# Side-chain edits at a nanobody interface with a DUF4279 protein

The target, a DUF4279 domain-containing protein from Comamonas, offers a site made largely of β-strands, where aromatic rings lie among acidic and basic side chains. A binder must cover the rings without stranding the charges, since burying a polar group costs its contact with water.

Target sequence: MQFDDDYPSCLETYATLRIFSEKLSAAEIAVALGLSATESFSRGDFFGSKGRIRRHSGWLLSTQGLVTSRDGRRHLAWLLDRLRNKAEGLESLRKSGADLDISCYYLSVGQGGPIMSSEQMLELGQLGLDVWWDVYFDSDI

Starting nanobody (VHH): EVQLVESGGGVVQPGGSLRLSCVASRIVFEFAGFAWYRQTPGNQRDWLATIPSNGRTFYADSVKGRFTVSRDNAKNTVYLQMNSLRPEDTALYYCRDLYLRYWGQGTLVTVSS

Modelled complex:
Amino acid sequence: MQFDDDYPSCLETYATLRIFSEKLSAAEIAVALGLSATESFSRGDFFGSKGRIRRHSGWLLSTQGLVTSRDGRRHLAWLLDRLRNKAEGLESLRKSGADLDISCYYLSVGQGGPIMSSEQMLELGQLGLDVWWDVYFDSDI
Amino acid sequence: EVQLVESGGGVVQPGGSLRLSCVASRIVFEFAGFAWYRQTPGNQRDWLATIPSNGRTFYADSVKGRFTVSRDNAKNTVYLQMNSLRPEDTALYYCRDLYLRYWGQGTLVTVSS
Repeated sequence: MQFDDDYPSCLETYATLRIFSEKLSAAEIAVALGLSATESFSRGDFFGSKGRIRRHSGWLLSTQGLVTSRDGRRHLAWLLDRLRNKAEGLESLRKSGADLDISCYYLSVGQGGPIMSSEQMLELGQLGLDVWWDVYFDSDI
Repeated sequence: EVQLVESGGGVVQPGGSLRLSCVASRIVFEFAGFAWYRQTPGNQRDWLATIPSNGRTFYADSVKGRFTVSRDNAKNTVYLQMNSLRPEDTALYYCRDLYLRYWGQGTLVTVSS
């Protein structure tokens, strides 16, 4: 796949596989996938200054800070390189009641949006992964 | 199940300021995005400001320069600082989770002399 890392319609983009579970720990999610998260926490963990307790686990695999590109296809490629052999693990997590998607942050210069390849759309569909486009426009241009 | 609770509304004179708070529970706050809306009777909710999990801020033209959205991840709280308030800012103010699309109950702001 040919990428345009300096895609002129984009100021910033990144993609995150997000998995949230009321039943499984972050460690159990990692075992089910055979992957390490970029960020995770488990149900029952304390968090914040007031000693709150997390009601669910989070397991995130994000390109933010790891992939430098204005082409959303490179961010999706990074995730798909790690996920294409994980369909059974993903389905197991869905059957356990976990919430899964890919969130794509995208900041446009004011005109134009993300590019997706048909090959990547097919792979995401085969993995059962919805993509949520979190799109913003920079009004300072 | 996500719960969003707005507070900080009240009665204020034109030119005054208020700071609204939205406390989120049962959500992975640091990885969530939030937006503020307002609604007058008989009208749709109007978008005002958004703060994604990465902390950038986006504003509607009608409030740009007067309102500031911010977040404190340690307190699971989103704020809306409203300065130079005008009578047309009188509305019920809501916060909303962007991903799961939950709404708060709203907090009333009245700007009148």

Residues are numbered sequentially along each chain, not by an antibody scheme. All structures are computed, and each effect on binding comes from calculation rather than experiment. Every step edits the nanobody and is compared with the running best, initially the starting design.

## Contacts across the three CDRs

Step 1 is V28Q+F58R. Binder V28, in CDR1, packs against target F20, F41 and H56, while F58, in CDR2, lies against target L107 and Y136. The takeaway is that predicted binding deteriorates. The variant has no reliably modeled pose. Both edits put polar groups on largely nonpolar patches, a plausible cost that cannot be assigned to either alone.

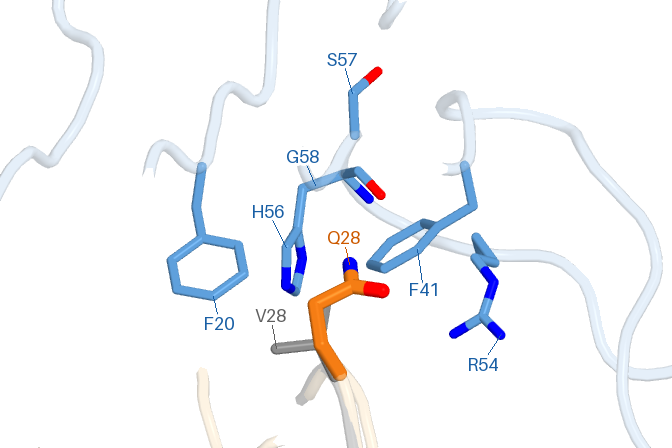
V28Q, laid onto the earlier pose near target F20, F41 and H56, with the old side chain gray, the new one orange and target residues blue. These views use one predicted model apiece and draw its polar contacts as dashes; some don't hold up in repeat predictions, and the text doesn't count them.

Step 2, E30D, shortens a CDR1 side chain that forms a salt bridge with target R54. For this binder, the edit is predicted to be binding-neutral. Aspartate keeps the bridge, suggesting that either acid can reach the arginine. The edit is not retained.

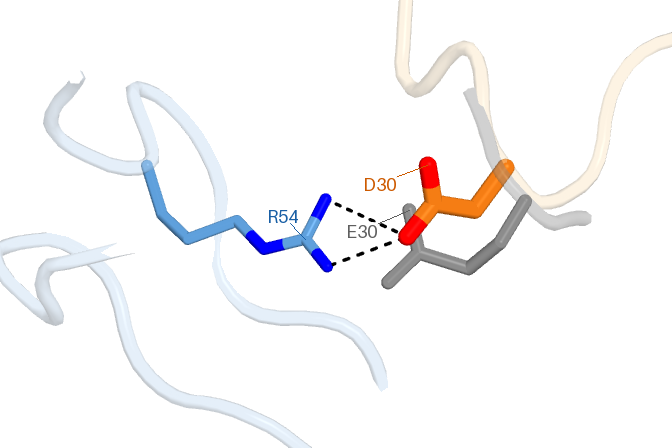
E30D beside target R54.

Step 3 is N54M+L98R. In CDR2, N54 hydrogen-bonds to target Y14 and Y105 and packs against the latter; in CDR3, L98 rests on target W132. The modeled interaction loses strength against the running best, and the pose is uncertain. Methionine cannot reproduce the amide's hydrogen bonds, and arginine brings charge to a nonpolar contact, so either could be responsible.

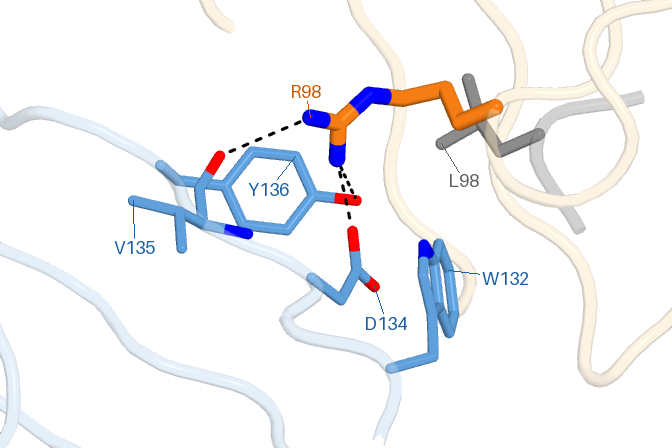
L98R near target W132, D134 and Y136.

Step 4, T50I+F58Y, alters two CDR2 residues that touch target Y136, with F58 also reaching target L107. In the model, the pair appears to impair binding. No dependable pose emerges. Both replacements are larger and may crowd the surface around the target tyrosine.

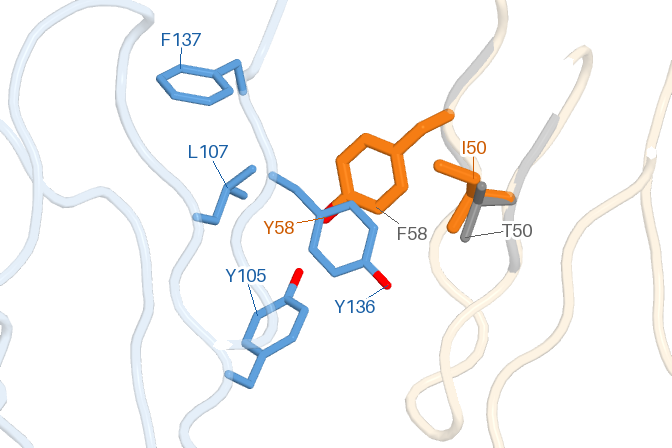
T50I+F58Y, laid onto the earlier pose near target L107 and Y136.

Step 5 is R26Q+L98F. CDR1 residue R26 sits near the like-charged target R55, and L98 contacts target W132. The pair has no apparent effect on predicted binding and is set aside. Q26 makes no lasting contact, F98 packs against the tryptophan, and binder I27 gains packing on target H56. Removing a likely repulsion and adding a ring bring no net benefit, although opposing effects could cancel.

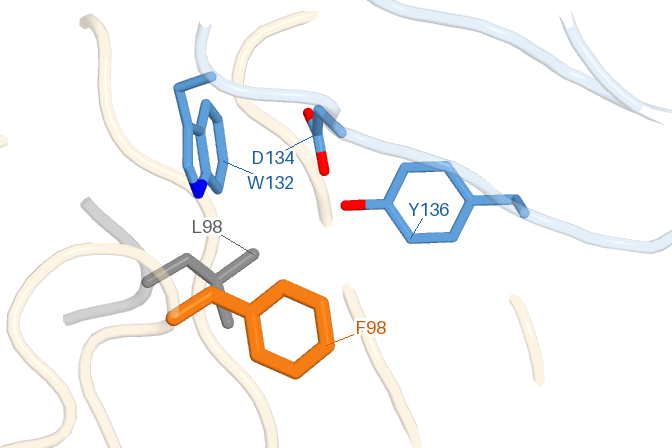
L98F near target W132.

## CDR1 and CDR2 on the aromatic patches

Step 6, V28P, replaces the valine lying against target F20, F41 and H56. The takeaway here is that computed binding holds steady. Proline keeps both phenylalanine contacts but loses the histidine. Binder Y99 gains target F20 while giving up target D101 and W132. A compact nonpolar residue seems adequate at position 28, but the edit is not kept.

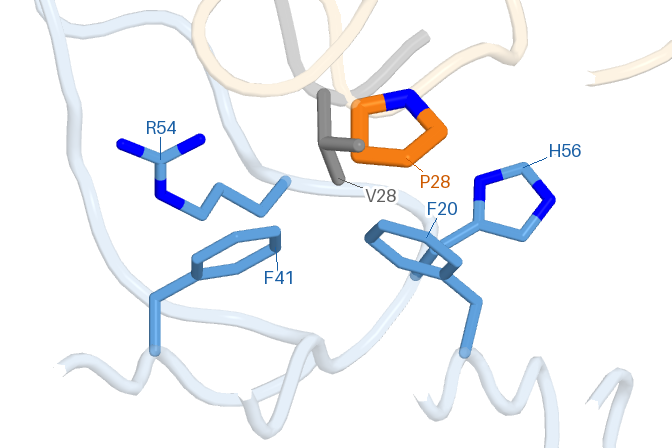
V28P near target F20, F41 and H56.

Step 7, V28Q+N54M, changes both that valine and the asparagine bonded to target Y14 and Y105. For this binder, the combination is predicted to hinder binding severely. The model cannot place the variant with confidence. A polar group on the phenylalanine patch and lost hydrogen bonding at the tyrosines may compound each other, though neither edit is tested alone.

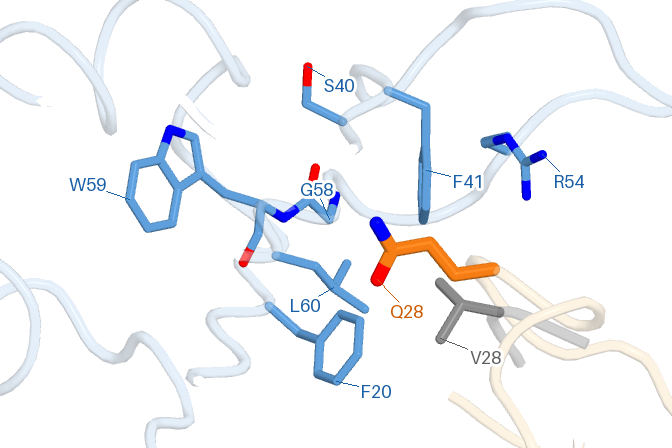
V28Q, laid onto the earlier pose near target F20, F41 and L60.

Step 8 is F58I alone, replacing the ring that covers target L107 and Y136. The variant's computed interaction is weaker than that of the running best, with no trustworthy pose. Isoleucine is still hydrophobic, so the patch probably needs the reach or flat face of phenylalanine as well.

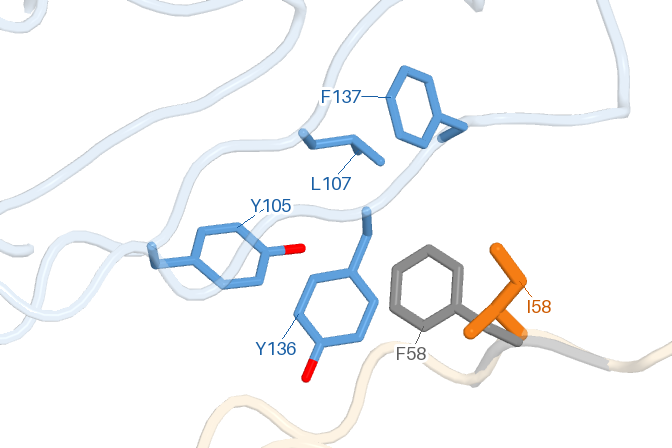
F58I, laid onto the earlier pose near target L107 and Y136.

Step 9, I27M, changes a CDR1 residue that only grazes target H56. The edit appears to leave modeled binding unaffected and is not adopted. Methionine finds no persistent partner, consistent with a position at the margin of the interface.

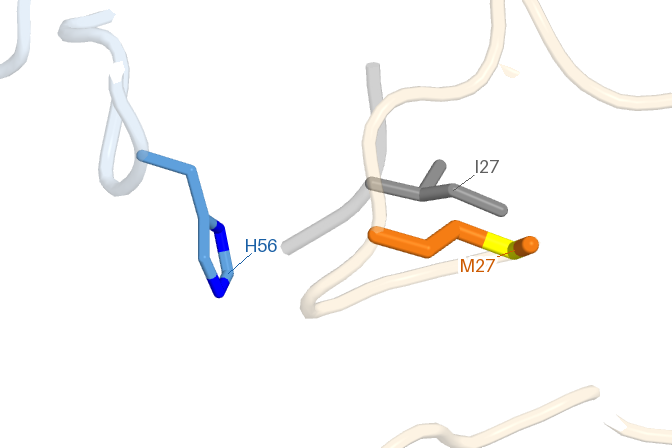
I27M near target H56.

Step 10 is V28I+F58K, at the valine on target F20, F41 and H56 and the ring on target L107 and Y136. The pair appears to impair predicted binding, and the pose is unresolved. Losing F58 could suffice, given step 8, so the result says little about isoleucine at position 28.

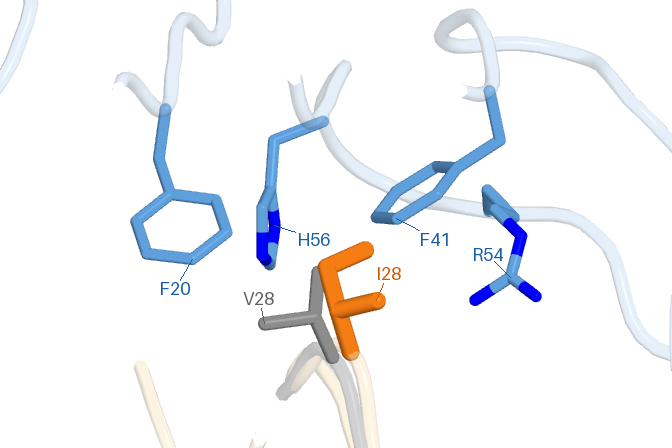
V28I, laid onto the earlier pose near target F20, F41 and H56.

## The surface around target W132 and Y136

Step 11, L98M+Y99V, edits adjacent CDR3 residues. Both pack against target W132, and Y99 also touches target R18 and D101, hydrogen-bonding to the aspartate. The takeaway is a decline in predicted binding. No reliable pose is available. Valine is short and cannot donate a side-chain hydrogen bond, a possible explanation, although methionine may contribute.

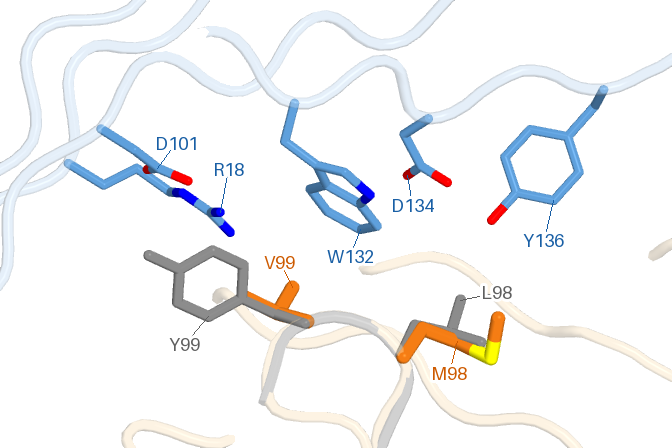
L98M+Y99V, laid onto the earlier pose near target R18, D101 and W132.

Step 12 is F58Y alone, adding a hydroxyl to the ring against target L107 and Y136. For this binder, the edit is expected to hinder binding, and the variant's placement is uncertain. The hydroxyl may lack room or a polar partner. This edit could also account for step 4, leaving the effect of T50I unknown.

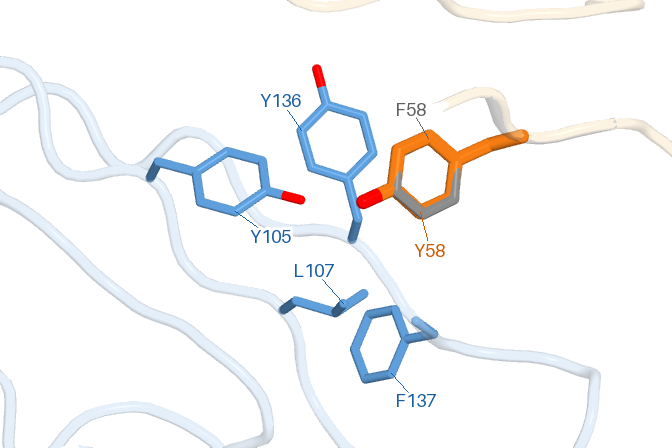
F58Y, laid onto the earlier pose near target L107 and Y136.

Step 13, G33S, adds a side chain at a CDR1 position with no stable target contact. The modeled interaction gains strength, and the variant becomes the running best. S33 hydrogen-bonds to target D134. New backbone hydrogen bonds join binder F31 to target R18 and framework A74 to target R52, while L98 loses its packing on target W132 and Y99 its packing on target D101. The small hydroxyl probably helps by giving the carboxylate a partner, perhaps also adjusting how the nanobody sits.

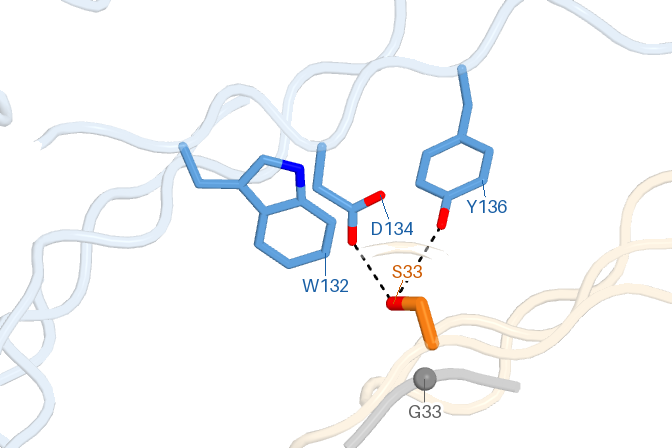
G33S near target W132, D134 and Y136.

## CDR3 and its flanking contacts

Step 14 is V28S+Y99S. In the running best, V28 packs against target F20 and H56, and Y99 bonds to target D101 and rests on target W132. As modeled, the pair appears to impair binding. S28 keeps only the phenylalanine and S99 only the tryptophan, and the backbone bond from binder F31 to target R18 disappears. Binder R26 approaches that same arginine. Packing gained by binder I27 on target H56 and L98 on target W132 evidently does not compensate, and the serines may be too short to replace the lost contacts.

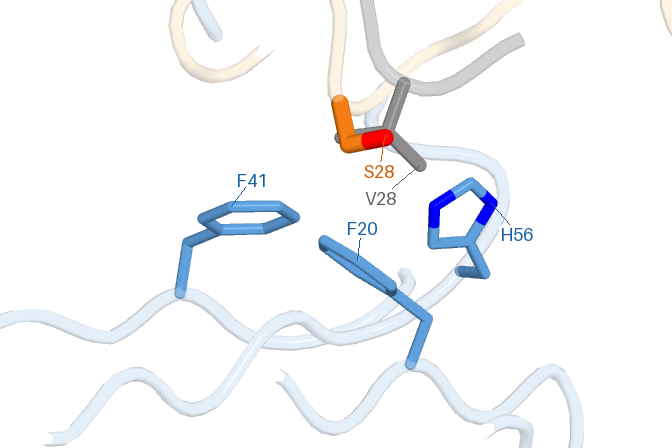
V28S near target F20, F41 and H56.

Step 15 is R56F+L98Y. CDR2 residue R56 forms a salt bridge with target E12 and packs against target L107, whereas L98 now only brushes target W132 and Y136. The pair appears to impair predicted binding greatly, leaving no credible pose. Removing the glutamate's partner is a likely cost, but the bulky tyrosine may share responsibility.

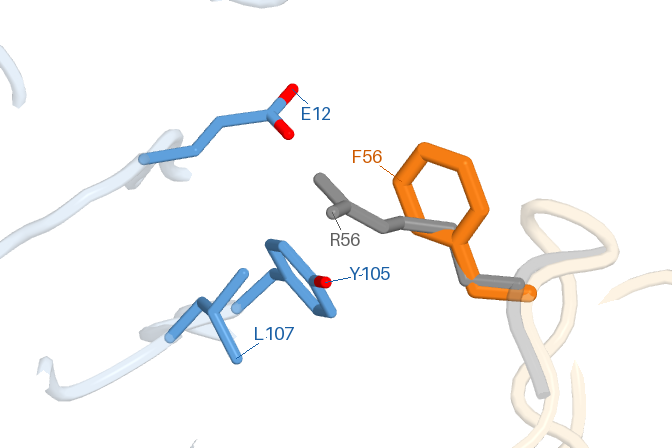
R56F near target E12, Y105 and L107.

Step 16 is A32S+Y99R. A32, in CDR1, has no regular target contact, and Y99 engages target D101 and W132. The takeaway is that predicted binding is essentially unchanged, so neither edit is kept. S32 also lacks a partner. R99 forms a salt bridge with target D101 and packs against it and W132, but lies near target R18, where repulsion may offset some of the attraction.

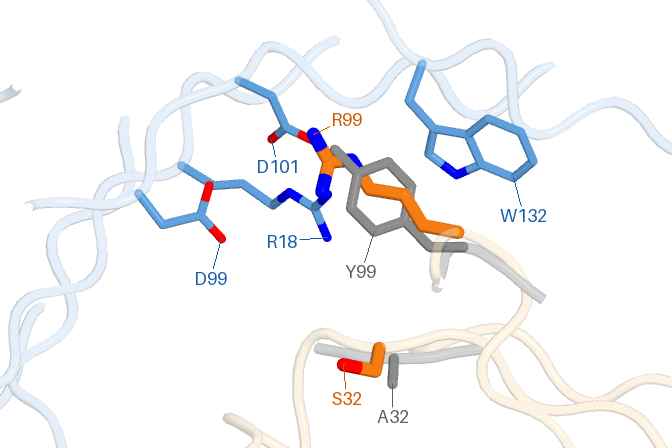
A32S+Y99R, with target R18, D101 and W132.

Step 17, T50A+L98P, changes the threonine against target Y136 and the leucine lightly touching target W132 and Y136. For this binder, the pair is predicted to help binding, and both edits enter the running best. A50 still packs against the tyrosine, while P98 only skims the tryptophan. Alanine may fit more easily beside the ring, or proline may stiffen CDR3; the contacts do not explain the gain.

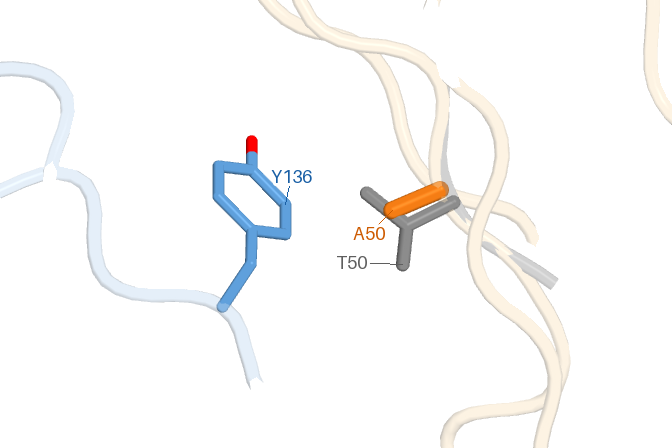
T50A beside target Y136.

Step 18 is P98L+Y99R. P98 makes slight contact with target W132, and Y99 packs against that ring and bonds to target D101. The computed interaction gains strength over the running best, and both edits are kept. The restored leucine packs against the tryptophan, as does R99, which also forms a salt bridge with D101 despite nearby target R18. Better coverage of the ring together with an ion pair is a plausible cause. Because Y99R came without a gain in step 16, any benefit from it may depend on its surroundings.

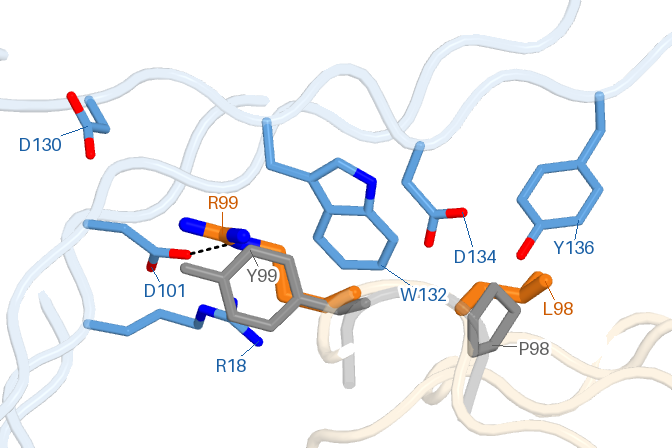
P98L+Y99R near target R18, D101 and W132.

## What the target wants from a binder

The best design overall is that of step 18, carrying G33S+T50A+Y99R. Its modeled interface is confident and its predicted binding far better than at the start, although only G33S is tested alone.

Final sequence: EVQLVESGGGVVQPGGSLRLSCVASRIVFEFASFAWYRQTPGNQRDWLAAIPSNGRTFYADSVKGRFTVSRDNAKNTVYLQMNSLRPEDTALYYCRDLRLRYWGQGTLVTVSS

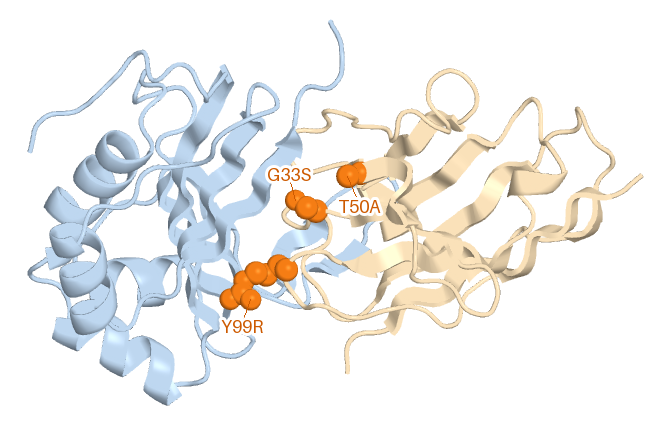
The final complex, with the target pale blue, the binder pale orange and side chains that differ from the start as orange spheres.

The predictions favor closely fitted nonpolar side chains on the target's rings. Binder position 28 suits a compact residue, valine or proline, against target F20 and F41. Beside it, the untested F31 covers target F20, E39, F41 and L60. Around target Y136, the favored arrangement is alanine at 50, the untested proline at 52 and phenylalanine at 58, where even isoleucine or tyrosine lowers predicted binding. Leucine at 98 covers target W132, though this position appears more tolerant.

The predictions also favor partners for the target's polar groups: serine at binder position 33 for target D134, an acid at 30 for R54, asparagine at 54 for Y14, and arginine at 56 for E12. Position 99 suits a long donor that reaches target D101 while lying against W132, with arginine in the best design. The framework adds untested contacts, from K64 to target S139 and D140 and from A74 and N76 to target R52.

The clearest thing to avoid is replacing binder F58. On the weaker evidence of paired edits, the predictions also disfavor polar residues at 28, short side chains at 99, and nonpolar replacements for N54 or R56.